The target was the thioredoxin domain of methylamine utilization protein MauD from Methylorubrum extorquens.

Target sequence: PDVGDAAPTFDLPDHSGAMVRIGGPSALKRPTLLMFTAPTCPVCDKLFPLIKSIARAEKFSVVMISDGQPDEHQRFLAKHELGDIRYVVSAEVGMAFQVGKIPYGVLLDPEGVIRAKGLTNTREHLESLLEADKS

Starting antibody Fv, with the heavy chain (HC) and light chain (LC) each numbered sequentially: VH: QVQLVQSGAEVKKPGASVKVSCKASGYTSNDFVIHWVRQAPGQGLEWMGRINTKLNVTKYAPRLQDRVTMTRDTSTSTVYMELSSLRSEDTAVYYCARMEPKGLDYWGQGTTVTVSS VL: DVVMTQSPLSLPVTLGQPASISCKSSQSLLNENGNNLLNWFQQRPGQSPRRLIYWASKQDSGVPDRFSGSGSGTDFTLKISRVEAEDVGVYYCMQTFASTPTFGQGTRLEIK

Folding the sequences together gives this model.
Amino acid sequence: PDVGDAAPTFDLPDHSGAMVRIGGPSALKRPTLLMFTAPTCPVCDKLFPLIKSIARAEKFSVVMISDGQPDEHQRFLAKHELGDIRYVVSAEVGMAFQVGKIPYGVLLDPEGVIRAKGLTNTREHLESLLEADKS
Amino acid sequence: QVQLVQSGAEVKKPGASVKVSCKASGYTSNDFVIHWVRQAPGQGLEWMGRINTKLNVTKYAPRLQDRVTMTRDTSTSTVYMELSSLRSEDTAVYYCARMEPKGLDYWGQGTTVTVSS
Amino acid sequence: DVVMTQSPLSLPVTLGQPASISCKSSQSLLNENGNNLLNWFQQRPGQSPRRLIYWASKQDSGVPDRFSGSGSGTDFTLKISRVEAEDVGVYYCMQTFASTPTFGQGTRLEIK
């Protein structure tokens, strides 16, 4: 899907076993950042504190969508305190969003429409992606 | 059908550790979360933590995080809860539970742990 | 931690009469999916807890129709339309919205 399209929808359990909806309208009426990652991704380590800080300050939801081995996920989650961030393990979601390289961000508006998408290899890439919510 | 069967009652002295097991039977995958909940005599329920058995990821109640460890053995479909540096206020019945949404509620029979000097 | 406050803590009820238990949370339990992550449990004397209601209003399988849940955000209610002798026990609400789930204090239902 492209910018301006409704995002594909999924209902999947997160790291805690709680169900997360990806796509569709937000019941909290706020934007959602989907971050496609891997648990061994060095860039994700560097960006994670920034993502958490910005999400809190600007009141948007974050769902991390990851793929990898159980011990890799365990190490990532032991290192990072997620707070309100949801962590979902699914290759299927990445395929539906046609994600070829990581880290990759998809910003959804409160109605589940794709507002921006792209690689987030740097702080500047992430900040540029998030500027789309402000227009 | 899913059953959760816990290990037997334990009597411990202050300062010791206890390890309670919870064996799941009748399930077809390791994609579930086990919660541990305890209840002191005459008191309410206290959430202790959870383990995601697929990802081997834990979360503990902040009050207990220094003393509690939860692990799994996927070959035997068993999870364990270990509580160290026991105190008299740790005397309780300890439950394991699978409380997934959409009607997946299963509780172990409870394990009584008594801490006395 | 999200604080869950139940009222009343003790609830004597005449057989066949309705009962109502309140649960209030210190913050909203409504998630991005539109579900209120609030459970109700029953614990009969000497038994393990049993979930009656999930997502504030959905009955678990095998739960009698006389049990219903309602509410949204921070205010929730469990109702028993006609109390039966087997309903004696302690009722707990529990939130699973926050990363640390928490229980209410419990409400002891007794037949007077």

All structures and binding effects here were predicted by a model, and experiments might show something different.

## Step 1: LC Asn33 to Asp

Mutating LC Asn33 to Asp, in CDR-L1, gave a far better predicted binder. Asn had hydrogen-bonded to the backbone of target Met19 and Arg21 and packed against Val20 and Arg21. Asp kept only the Arg21 contacts but added a salt bridge to target Arg86, while LC Glu32 gained a hydrogen bond to target Ser61. The two side chains are similar in shape, so the new charge probably drove the gain. This variant became the template.

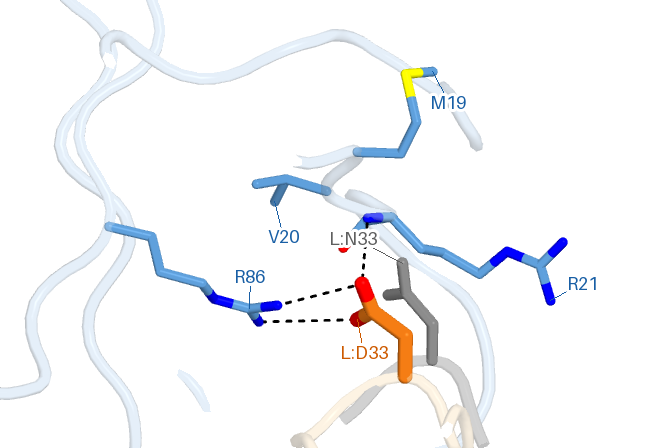
LC Asn33 (gray) to Asp (orange), with target Met19, Val20, Arg21 and Arg86 in blue. The close-ups each come from a single predicted structure, whose polar contacts are dashed; the text counts only contacts that most of the models share.

## Step 2: LC Glu32 to Ile

With LC Glu32 to Ile, the design was predicted to bind far worse. In the template, Glu made a salt bridge to target Arg30, a hydrogen bond to Ser61 and a backbone hydrogen bond with Ala27. Ile preserved the packing against target Leu28, Ser61 and Arg86 but none of these polar links, suggesting that packing alone was not enough here.

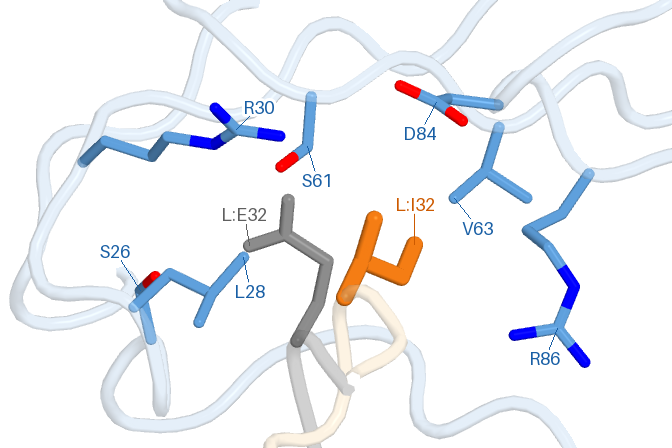
LC Glu32 to Ile, near target Leu28, Arg30, Ser61 and Arg86.

## Step 3: LC Glu32 to Tyr

The predicted effect of LC Glu32 to Tyr was negative. The ring lay against target Val20, Ser61, Val63 and Arg86, and Tyr hydrogen-bonded to the Arg21 backbone. However, Glu's polar contacts were lost, and LC Asp33 no longer packed against target Arg21. A bulky residue may have made its new contacts at its neighbor's expense.

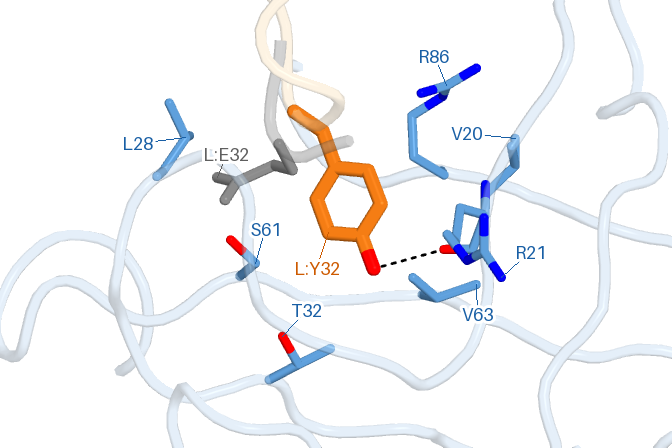
LC Glu32 to Tyr, with target Val20, Arg21, Ser61, Val63 and Arg86.

## Step 4: HC Asn52 to Phe

In CDR-H2, HC Asn52 to Phe was predicted to be strongly deleterious. Asn had formed a hydrogen bond to the backbone of target His15, and with Phe the complex could not be modeled reliably. A phenyl ring cannot make that bond and may also have been too large for the site.

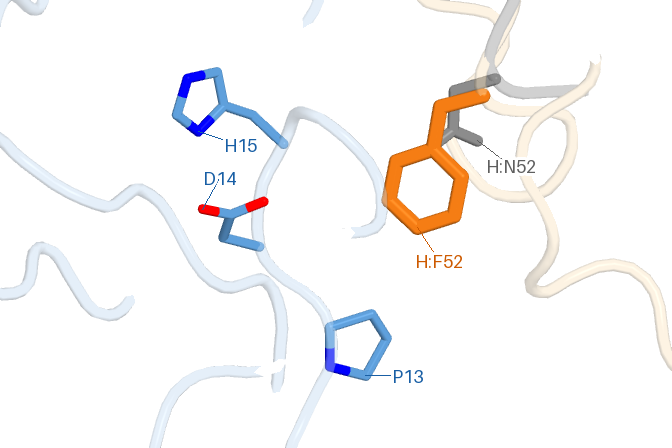
HC Asn52 to Phe, beside target Pro13, Asp14 and His15.

## Step 5: HC Arg50 to Gln

HC Arg50 to Gln, in the same CDR, produced a much poorer predicted binder. Arg had rested against target Ser16 without forming a salt bridge to the target. The shorter Gln may have failed to reach that loop, but the variant's placement was too uncertain to tell.

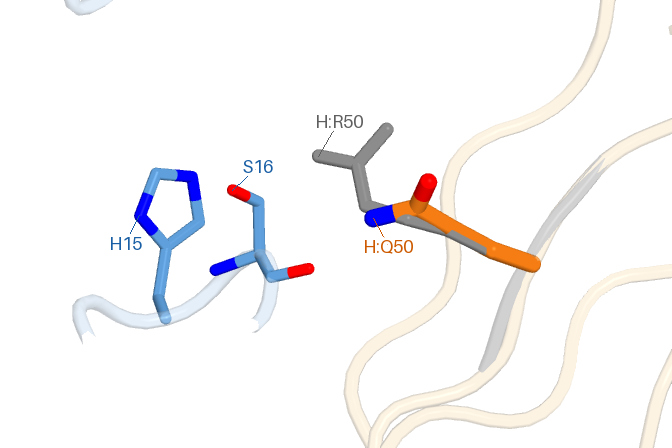
HC Arg50 to Gln, overlaid on the template's pose, with target His15 and Ser16.

## Step 6: HC Pro101 to Trp

The CDR-H3 mutation HC Pro101 to Trp had a strongly negative predicted effect. Pro had only grazed target Gly17 and Met19, whereas Trp packed against Met19, and HC Asn56 gained packing against target Gln74. These contacts did not explain the loss. Proline restricts the backbone, so it may have helped to shape the loop.

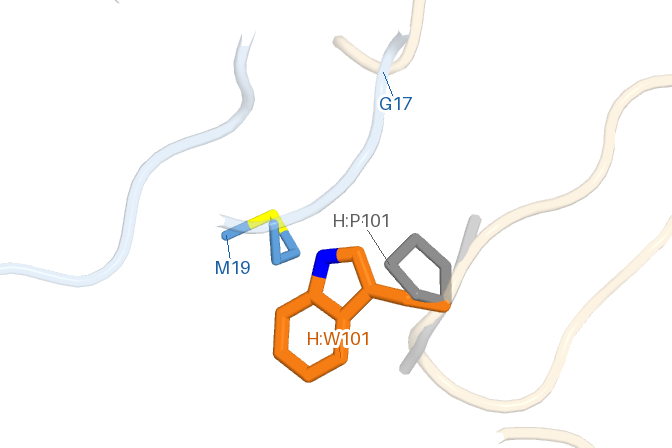
HC Pro101 to Trp, near target Gly17 and Met19.

## Step 7: HC Lys54 to Met

The variant carrying HC Lys54 to Met, in CDR-H2, was predicted to bind much worse. Lys had made only a glancing contact with target Pro70, yet the Met variant had no dependable placement on the target. So slight a contact offered little explanation.

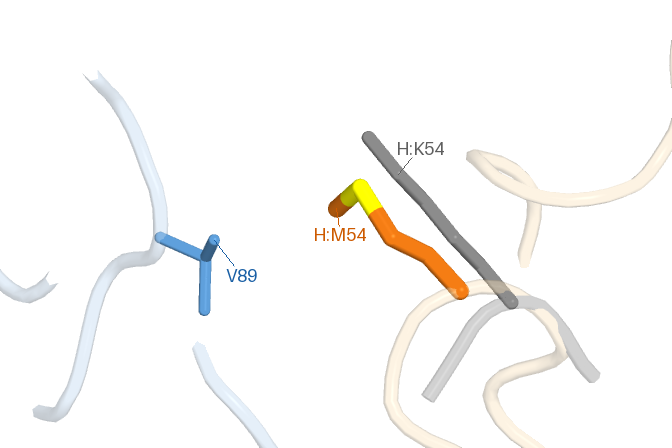
HC Lys54 to Met, with target Val89.

## Step 8: HC Leu55 to Glu

At the next position, HC Leu55 to Glu was predicted to be highly deleterious. Leu had sat against target His15 and Val89, and no trustworthy complex emerged with Glu. Shielding a carboxylate from water is costly, which probably made it a poor match for a site that suited a hydrocarbon side chain.

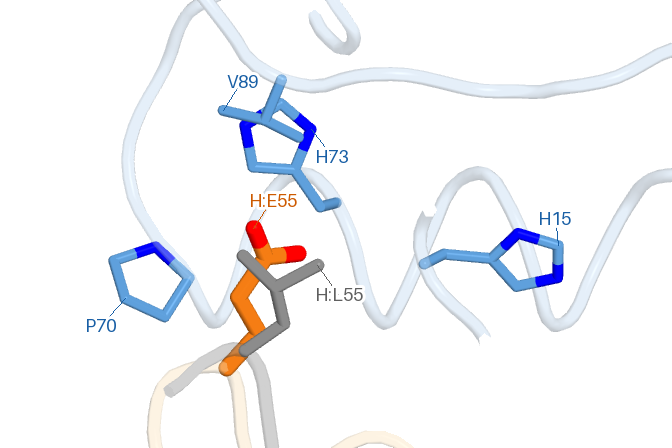
HC Leu55 to Glu, overlaid on the template's pose, with target His15, Pro70, His73 and Val89.

## Step 9: LC Leu30 to Thr and Asp33 to Leu

Together, LC Leu30 to Thr and LC Asp33 to Leu made a far poorer predicted binder. Leu30 had packed against target Leu28, and Asp33 had engaged target Arg21 and Arg86. The new contacts could not be assigned with confidence. Thr offers less nonpolar surface and Leu cannot form a salt bridge, so either mutation, or both, could have been responsible.

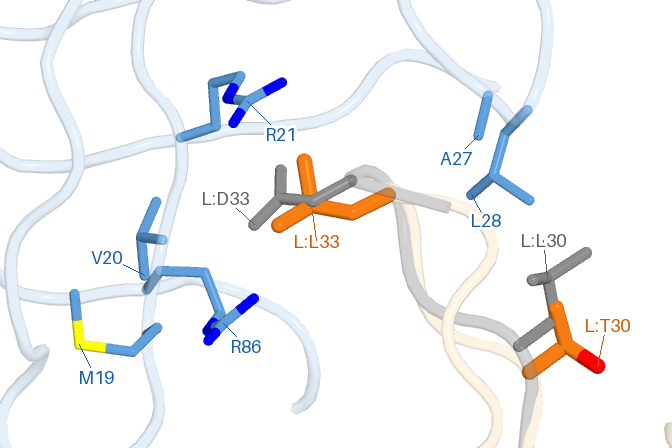
LC Leu30 to Thr and Asp33 to Leu, with target Arg21, Leu28 and Arg86.

## Step 10: LC Glu32 to Asp

LC Glu32 to Asp was predicted to be beneficial. Shorter by one methylene, Asp kept the backbone hydrogen bond with target Ala27 and the packing against Leu28. It gave up the contacts with target Arg30, Ser61 and Arg86, but packed against Ser26 and hydrogen-bonded to both Ser26 and the Leu28 backbone. The Arg30 salt bridge was therefore dispensable. Set beside Ile and Tyr, the result suggested that a compact, acidic hydrogen-bonding group suited this target loop. The variant became the template.

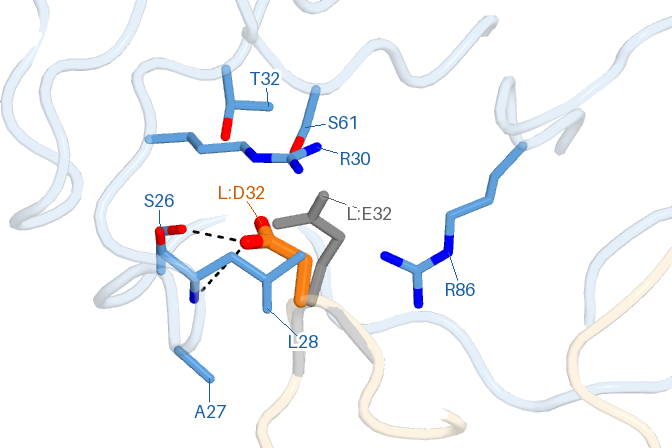
LC Glu32 to Asp, among target Ser26, Ala27, Leu28, Arg30 and Ser61.

## Step 11: HC Phe32 to Asn

In CDR-H1, HC Phe32 to Asn was predicted to be neutral. Neither residue touched the target consistently, which probably explained why so large a chemical change mattered so little. The template kept Phe.

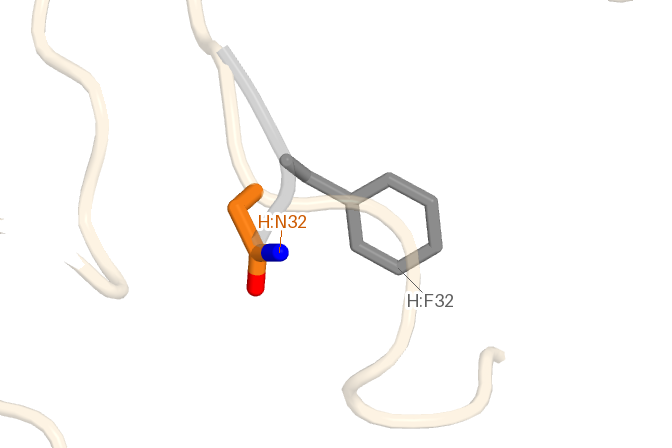
HC Phe32 to Asn, with no target residue close enough to draw.

## Step 12: LC Asp32 to Ser and Asp33 to Gly

Combining LC Asp32 to Ser with LC Asp33 to Gly had a large negative predicted effect. Asp32 had contacted target Ser26 through Leu28, and Asp33 had held target Arg21 and Arg86. The variant could not be positioned reliably. Losing both carboxylates was a plausible cause, as was added flexibility from Gly, but the two mutations were not separated.

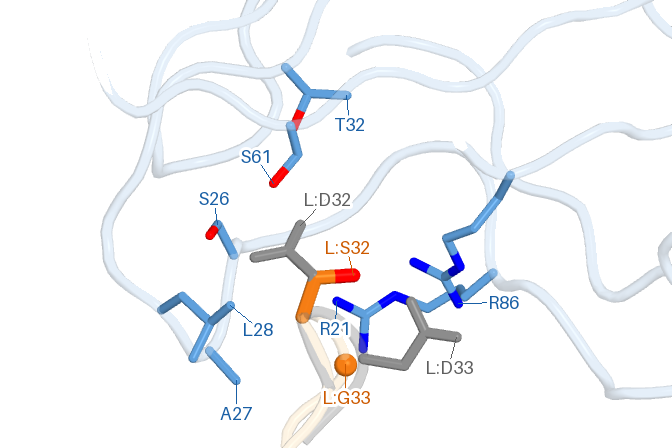
LC Asp32 to Ser and Asp33 to Gly, overlaid on the template's pose, with target Arg21, Ser26, Leu28 and Arg86.

## Step 13: HC Asn56 to His

With HC Asn56 to His, in CDR-H2, the design was predicted to bind about as well as the template. The hydrogen bond from this residue's backbone to target Gln74 survived, as a main-chain contact often can. His added packing against Gln74, and HC Val33 against target Gly17, without a clear benefit. Asn was retained.

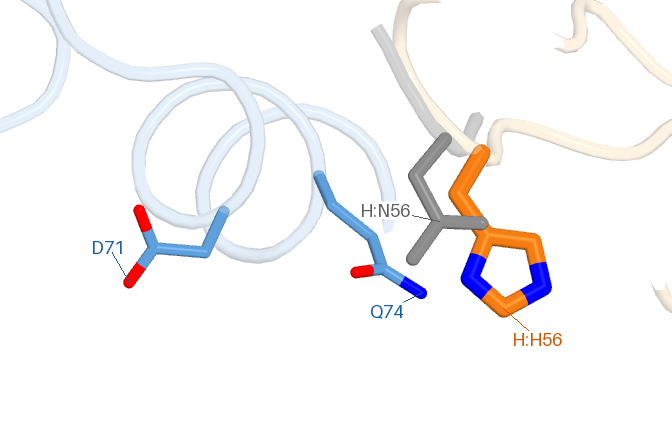
HC Asn56 to His, near target Asp71 and Gln74.

## Step 14: HC Leu55 to Ile and LC Phe97 to Arg

The predicted effect of pairing HC Leu55 to Ile with LC Phe97 to Arg was positive. Ile remained against target His15 and Val89 but lost the contact that Leu made with His73 in the template. In CDR-L3, Phe had made no lasting target contact, whereas the long, basic Arg formed a salt bridge to target Asp84.

Elsewhere, HC Thr58 gained hydrogen bonds to target Gln74, HC Val57 stopped packing against that residue, and LC Asp32 let go of target Ser26. The salt bridge was an appealing explanation, but neither mutation was tried alone. Both entered the template.

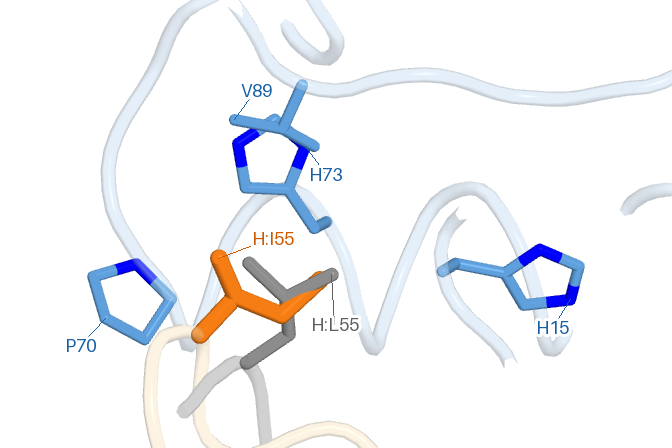
HC Leu55 to Ile, with target His15, Pro70, His73 and Val89.

## Step 15: HC Val33 to Tyr

HC Val33 to Tyr, in CDR-H1, yielded a much poorer predicted binder. Val had fitted against target Ser16, and the Tyr variant's orientation on the target was uncertain. The large ring may have crowded the target loop that HC Arg50 and Asn52 also touched.

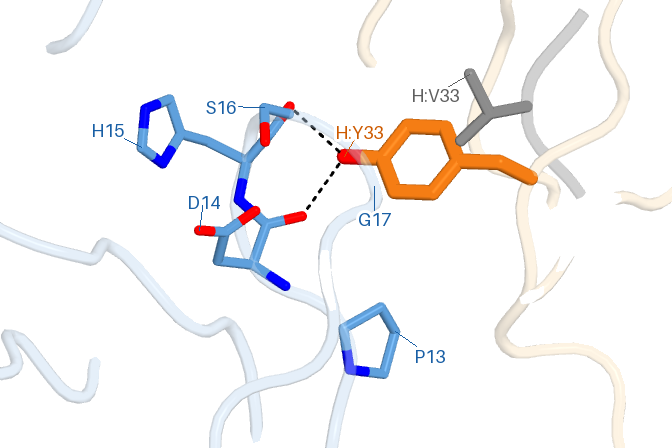
HC Val33 to Tyr, beside target Pro13 through Gly17.

## Step 16: LC Gly34 to Glu

The CDR-L1 mutation LC Gly34 to Glu was predicted to be severely deleterious. Gly had just brushed target Ala27, and Glu gave no well-defined complex. There may have been no room for a side chain, or the loop may have needed backbone angles that favor glycine.

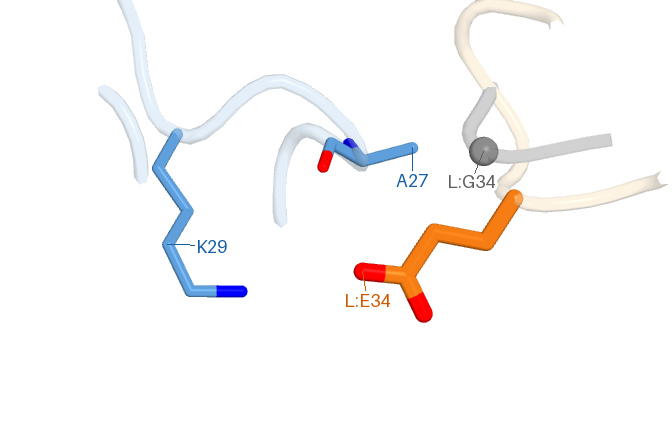
LC Gly34 to Glu, near target Ala27 and Lys29.

## The resulting design

The template from step 14 was the best overall and was predicted to bind far better than the start. It carried HC Leu55 to Ile, LC Glu32 to Asp, LC Asn33 to Asp and LC Phe97 to Arg, and its interface was modeled with confidence.

Final sequence: VH: QVQLVQSGAEVKKPGASVKVSCKASGYTSNDFVIHWVRQAPGQGLEWMGRINTKINVTKYAPRLQDRVTMTRDTSTSTVYMELSSLRSEDTAVYYCARMEPKGLDYWGQGTTVTVSS VL: DVVMTQSPLSLPVTLGQPASISCKSSQSLLNDDGNNLLNWFQQRPGQSPRRLIYWASKQDSGVPDRFSGSGSGTDFTLKISRVEAEDVGVYYCMQTRASTPTFGQGTRLEIK

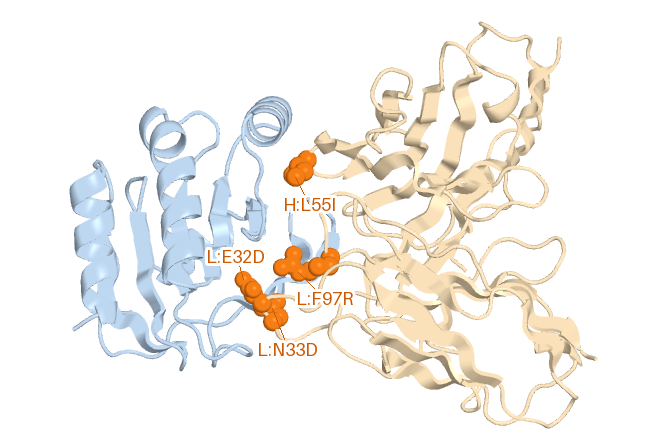
The whole final complex, with the target in pale blue, the binder in pale orange and the side chains that differ from the start as orange spheres.

## What the predictions favored

On the LC, the predictions favored short acidic side chains in CDR-L1. LC Asp33, the largest single-mutation gain, paired with target Arg86 and hydrogen-bonded to the Arg21 backbone. LC Asp32 changed partners between models, ending against target Leu28 with a hydrogen bond to Ser61. A basic LC Arg97 complemented target Asp84, although its benefit was seen only alongside HC Ile55.

On the HC, they favored an aliphatic residue at position 55 against target His15 and Val89, and a small polar Asn52 at the target His15 backbone. Compact HC Val33 and long HC Arg50 both met target Ser16, and HC Pro101 lay against target Met19. HC Val57 packed against the target helix at His73 and Leu77, and HC Thr58 hydrogen-bonded to its Gln74, though neither position was varied.

The predictions argued against aromatic rings at HC 33, 52 and 101, Ile or Tyr at LC 32, and Glu at HC 55. They also favored keeping HC Arg50, along with HC Lys54 and LC Gly34, two residues that scarcely met the target yet were costly to replace.